# Design review: a minibinder against D,D-heptose 1,7-bisphosphate phosphatase

A tryptophan, set beside a proline in a helix, was the landmark of this site on D,D-heptose 1,7-bisphosphate phosphatase. The rest of the site mixed arginines with acidic, polar and nonpolar residues, and a 67-residue minibinder faced it with four strands and their loops. Every structure and binding outcome described here was computed, and none was measured.

Target sequence: MLTPCRDDVKLSAPLHLPDLPGDAPWDGRIAYLDRDGVIIEGSENYVNSVDEVVLLHDSAKCVGDLRRAGYRICIVTNQSPINRGIWTSSNLSMIHDRMRQLLLQEDSDAHLDLVLHSPYAPWEGAWARKPFPGMLEAGRQLLDAASSDPSMDGQTIQFGDEWTSRPDESASVMVGDRGVDMSAAVRFGVRGVLCDSDRGISEVMGEILGDSD

Starting binder: MITLEEVLKKYGLEDIKLDSSFKLSKIDKIGDEITYYFENDDYTVEIIAFKRDGKNEALIYIDEKIQ

Each step altered the reference, meaning the best design up to that point. All changes were made in the binder, and residues of the target are marked as such.

## Step 1: D28->K

D28, on the first strand, lay against target R178 and hydrogen-bonded to the backbone of target G179. In silico, D28->K lowered affinity sharply. The variant had no reliable placement on the target, perhaps because lysine brought a positive charge up against the arginine.

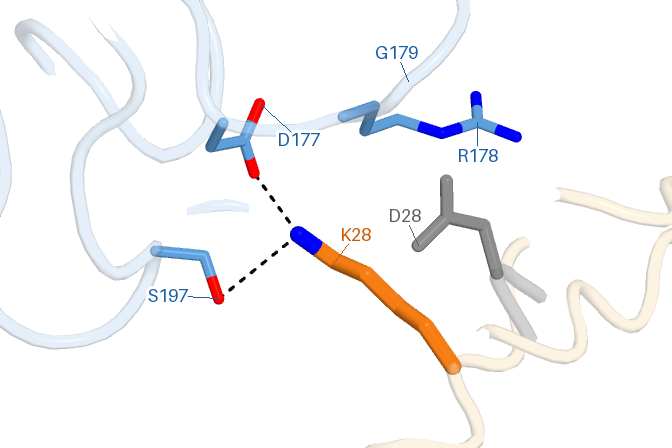
D28->K near target D177, R178, G179 and S197, with the old side chain gray, the new one orange and target residues blue. Dashes in these pictures mark polar contacts in a single prediction; the text follows the consensus of the predictions, so the two can differ.

## Step 2: D32->E

D32, in the loop after the first strand, formed a salt bridge with target R84. The D32->E variant's predicted grip was looser than before, and its position was uncertain. Since the charge was preserved, the extra length or flexibility of glutamate may have suited this turn poorly.

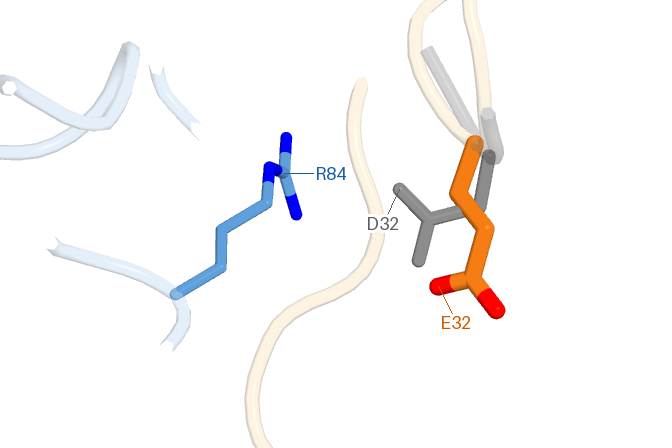
D32->E beside target R84.

## Step 3: G31->N/R52->M

G31, in the same loop, shared a backbone hydrogen bond with target E44, while R52 on the third strand rested against target W123. When G31->N/R52->M was introduced, the modelled complex was much weaker, with no dependable arrangement. The turn may have needed glycine's flexibility, or the tryptophan may have favored a cation beside its ring, but the paired changes left the cause open.

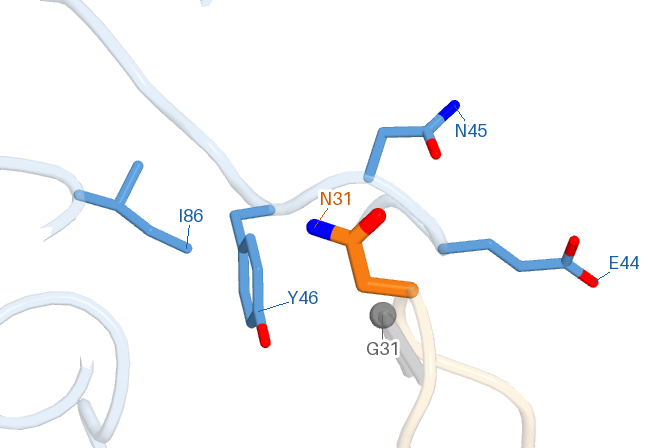
G31->N with target E44, N45, Y46 and I86.

## Step 4: D28->Y

Tyrosine replaced the aspartate that touched target R178 and the backbone of target G179. With D28->Y applied, predicted binding went up, and the variant became the reference.

Y28 lay against target R178, though without the hydrogen bond in this model. Binder K29 gained contact with target E44, and binder E46 with target G179 and the V180 backbone. Meanwhile binder K26, Y37 and I48 lost their links to target R178, V180 and P131, respectively. An aromatic ring can pair well with arginine, which could explain why tyrosine fared better than lysine, although the surrounding shifts may also have contributed.

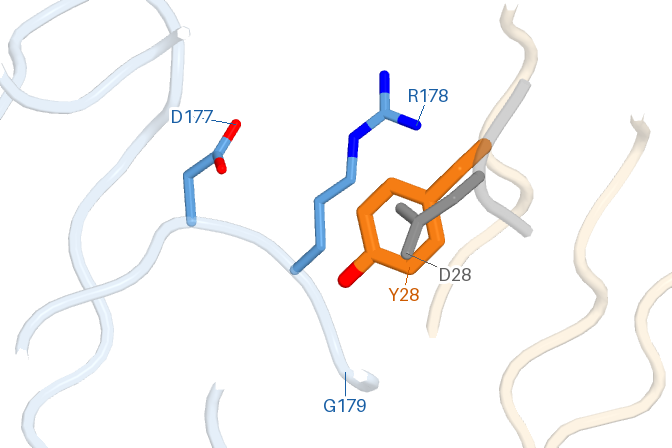
D28->Y with target D177, R178 and G179.

## Step 5: F50->L

F50, on the third strand, sat against target P122 and W123. In silico, F50->L cut affinity severely. No trustworthy binding geometry emerged, but leucine probably lacked the reach and flat face needed to cover those two rings.

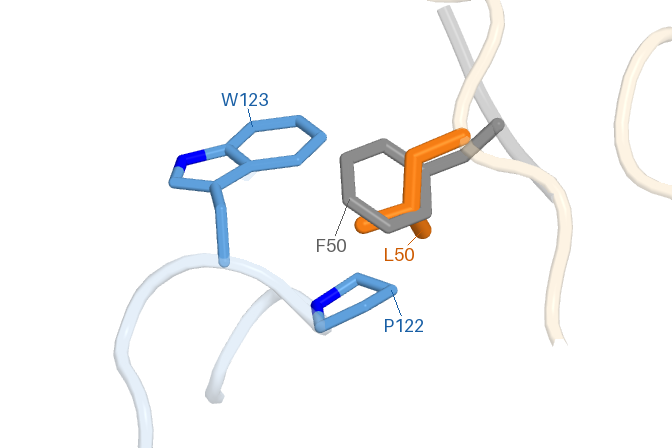
F50->L, laid onto the earlier design's pose, with target P122 and W123.

## Step 6: I30->R/L59->Y

I30 on the first strand touched target Y46, and L59 on the fourth touched target P122. The I30->R/L59->Y variant's computed grip was far looser, and it could not be placed with confidence. Either a charge at a nonpolar contact or extra bulk beside the proline could have been responsible.

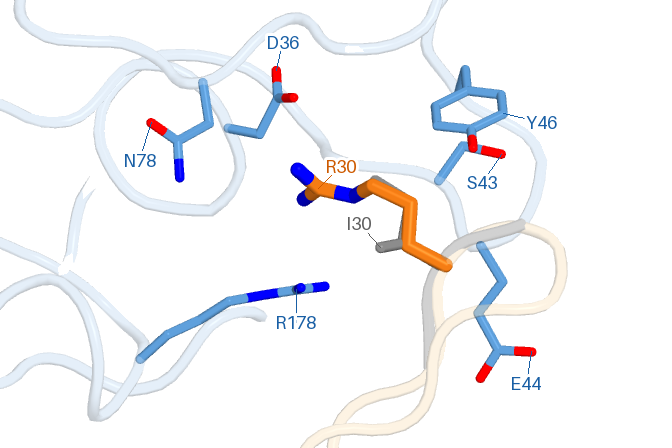
I30->R among target D36, S43, E44, Y46, N78 and R178.

## Step 7: F50->Y

This change added a hydroxyl to the ring that met target P122 and W123. When F50->Y was introduced, the predicted complex was tighter, and Y50 joined Y28 in the reference. Tyrosine kept the same partners, so the contacts did not explain the gain. Together with the leucine result, it suggested that this patch preferred an aromatic ring.

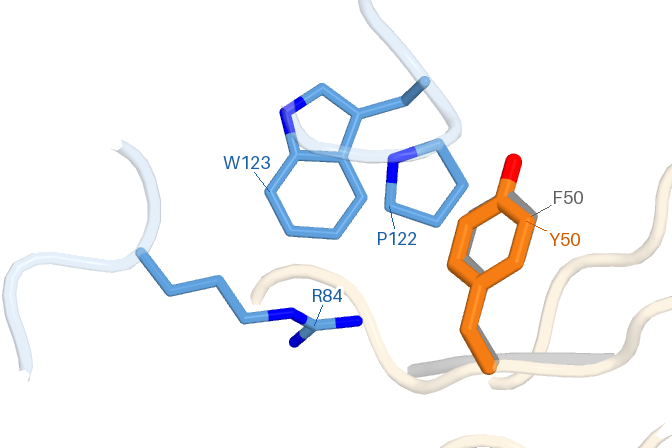
F50->Y with target R84, P122 and W123.

## Step 8: R52->A/Y61->E

R52 leaned on target W123, and Y61 on the fourth strand covered target P131 and F132. With R52->A/Y61->E applied, computed binding fell steeply, leaving no credible model of the complex. Alanine probably could not reach the tryptophan, and glutamate offered a charge to a nonpolar patch, but their shares of the loss could not be separated.

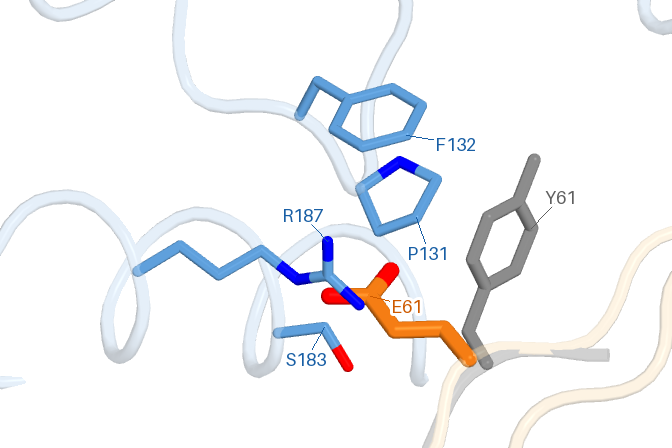
Y61->E, laid onto the earlier design's pose, with target P131, F132, S183 and R187.

## Step 9: I66->E

I66, in the binder's C-terminal tail, touched target V186. In silico, I66->E lowered affinity. The glutamate instead met target R191 and hydrogen-bonded to the backbone of target G192. These new contacts apparently did not repay the loss of a hydrophobic one, perhaps because water competes well for polar groups at an interface's edge.

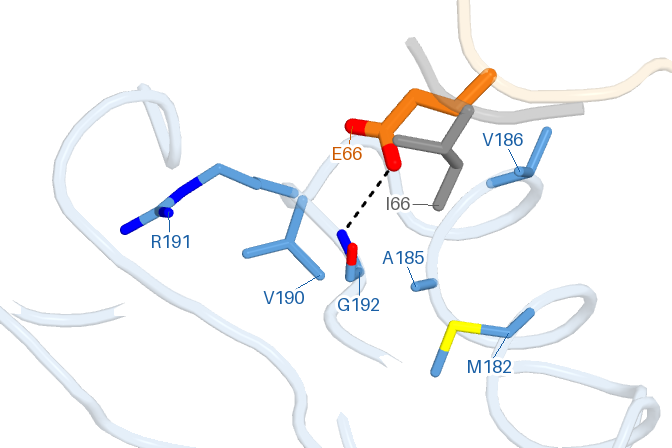
I66->E with target M182, A185, V186, V190, R191 and G192.

## Step 10: K29->R/D63->T

K29 on the first strand lay against target E44. D63 on the fourth hydrogen-bonded to target S183 and formed a salt bridge with target R187. The K29->R/D63->T variant's predicted grip was tighter than before, and both changes entered the reference.

R29 stayed against target E44 and added a hydrogen bond from its backbone to target R178. T63 nestled against target S183 and V186 and hydrogen-bonded to target R187, as did the backbone of binder I62. Target G179 gained contact with binder Y28 and lost it with binder E46. Threonine's hydroxyl and methyl plausibly suited this partly polar, partly nonpolar helix face, but neither change could be credited alone.

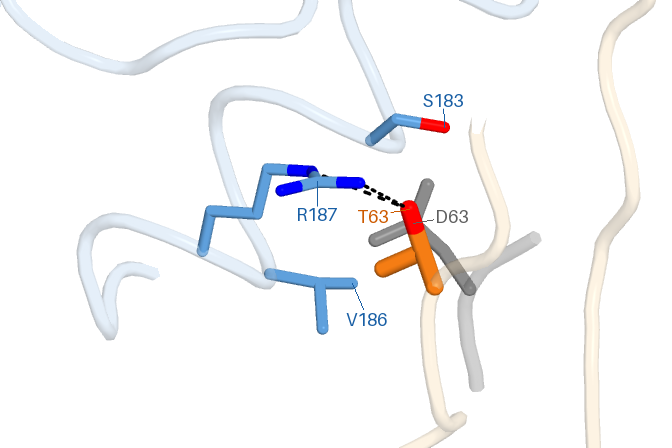
D63->T with target S183, V186 and R187.

## Step 11: Y61->L

Leucine replaced the tyrosine lying over target P131 and F132. When Y61->L was introduced, the modelled complex was weaker. L61 still reached both residues, so the difference probably lay in the quality of the fit, with a broad ring covering proline and phenylalanine better than a smaller, branched chain.

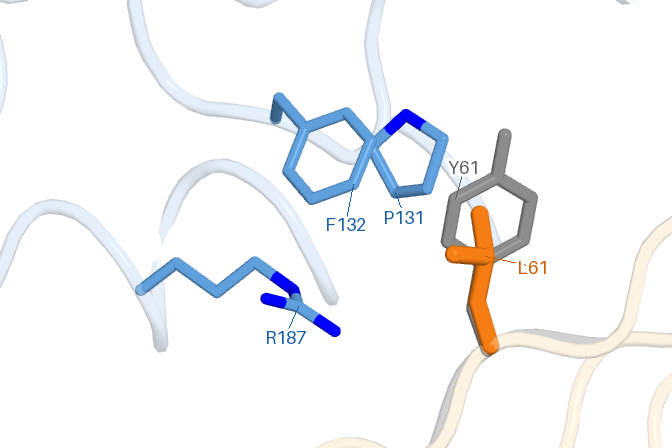
Y61->L with target P131, F132 and R187.

## Step 12: D32->L

A nonpolar side chain took the place of the aspartate paired with target R84. With D32->L applied, predicted binding dropped a long way. L32 found no lasting partner, although binder E33 settled against target R84. Losing the salt bridge was the likely cause, and the earlier glutamate result suggested that length mattered here as well as charge.

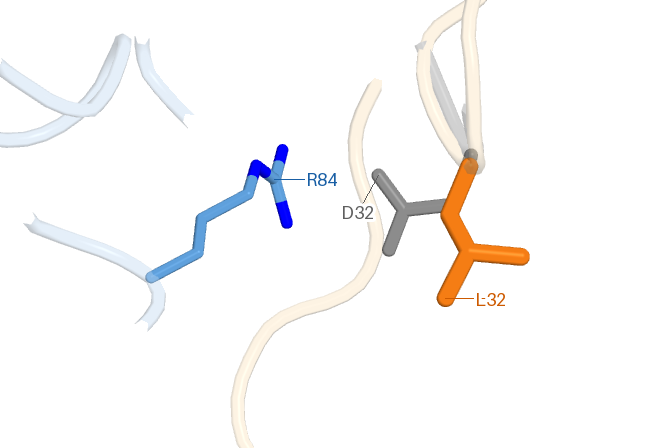
D32->L beside target R84.

## Step 13: R29->S/Y61->I

R29 touched target E44 and bonded through its backbone to target R178, while Y61 covered target P131 and F132. In silico, R29->S/Y61->I reduced affinity.

S29 kept the backbone bond but lost target E44, and I61 retained both partners. Binder E33 and E46 picked up close contacts with target R84 and P131, respectively. The result was consistent with a preference for a ring at position 61, though the serine may also have contributed.

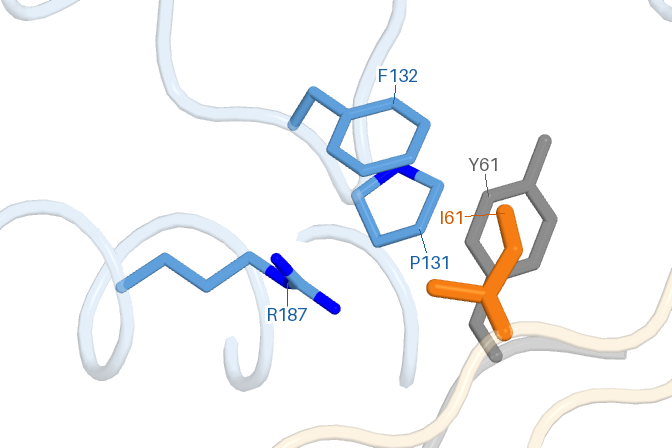
Y61->I with target P131, F132 and R187.

## Step 14: R29->V

Valine alone replaced the arginine that met target E44 and R178. The R29->V variant's computed grip was much looser. V29 kept both the contact and the backbone bond, so the contacts did not account for the loss. A long, positive side chain may simply have been more favorable near the acidic target E44.

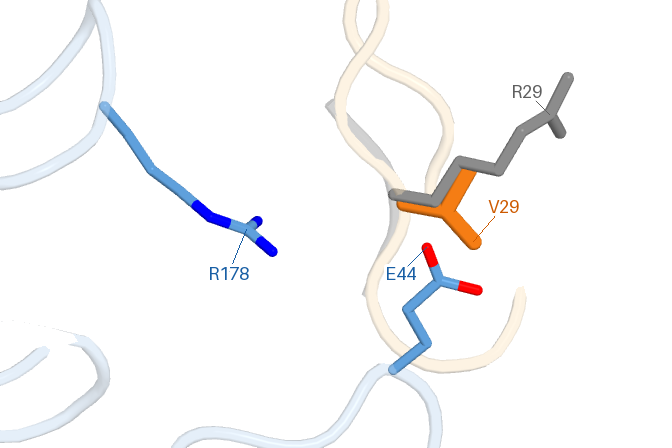
R29->V with target E44 and R178.

## Step 15: Y37->Q

Y37, on the second strand, rested against target G179. When Y37->Q was introduced, the predicted complex was about as tight as before, and the reference was retained. Glutamine only grazed the glycine, which suggested that the ring had contributed little.

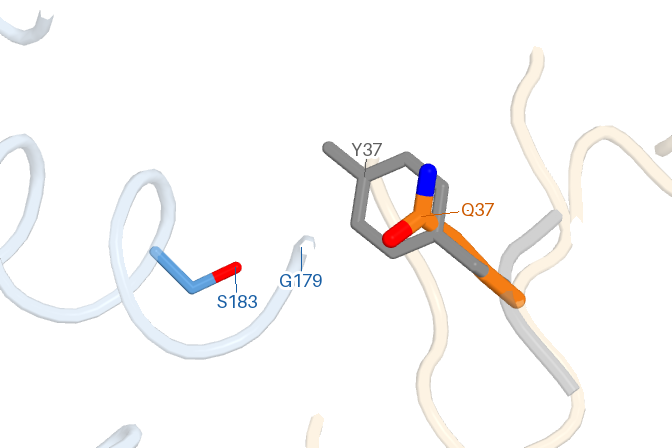
Y37->Q with target G179 and S183.

## Step 16: Y37->D

Aspartate replaced the same tyrosine beside target G179. With Y37->D applied, computed binding stayed roughly flat, and the reference stood.

D37 hydrogen-bonded to the backbone of target G179. Binder K26 gained hydrogen bonds to target S197 and the D177 backbone, but came close to the like charge of target R178. Binder Y28 lost its contact and hydrogen bond with target G179, both present in the reference, and binder R29 lost its bond to target R178. The gains and losses appeared to cancel.

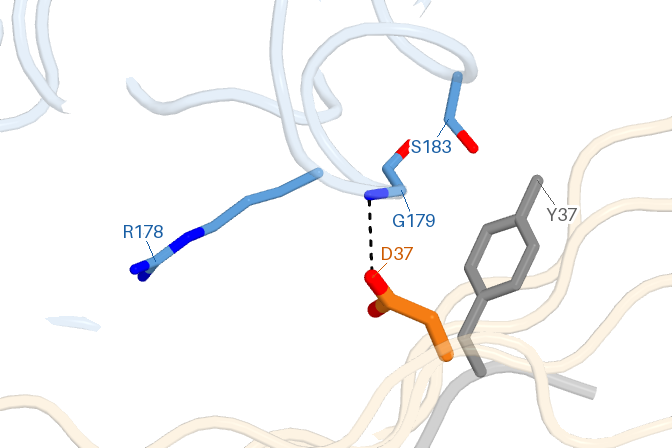
Y37->D with target R178, G179 and S183.

## The resulting design and what the target favored

The best design was the reference from step 10, carrying D28->Y/K29->R/F50->Y/D63->T. It was predicted to bind far better than the starting binder, and its interface was modelled with confidence.

Final binder: MITLEEVLKKYGLEDIKLDSSFKLSKIYRIGDEITYYFENDDYTVEIIAYKRDGKNEALIYITEKIQ

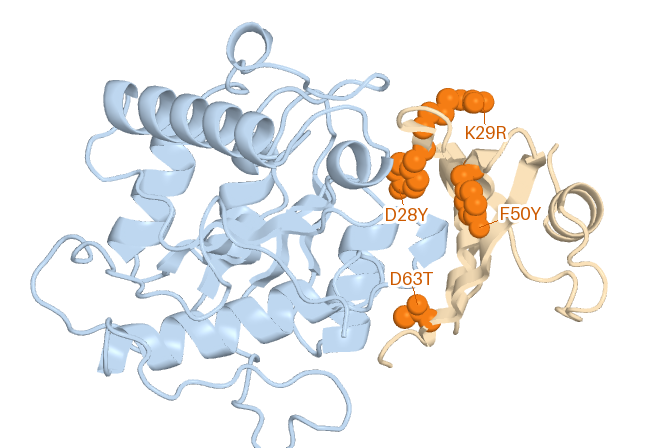
The whole final complex, with the target pale blue, the binder pale orange and the side chains that differ from the start as orange spheres.

The predictions favored aromatic rings at three binder positions: 28 against target R178, 50 against target P122 and W123, and 61 against target P131 and F132. Tyrosine was the best residue tried at each. They also favored a short acid at 32 for target R84 and a hydrophobic side chain at 66 for target V186. Arginine at 29, beside target E44, and threonine at 63, beside target S183, V186 and R187, were favored as a pair.

Binder I30, G31, R52 and L59 were changed only in unfavorable pairs, so keeping them was the cautious reading. Binder E33, which formed salt bridges with target R84 and R129, was never varied. Position 37 tolerated both polar replacements.

The predictions argued against lysine at 28, valine at 29, a longer acid or a nonpolar residue at 32, glutamate at 66, and aliphatic substitutes for the rings at 50 and 61.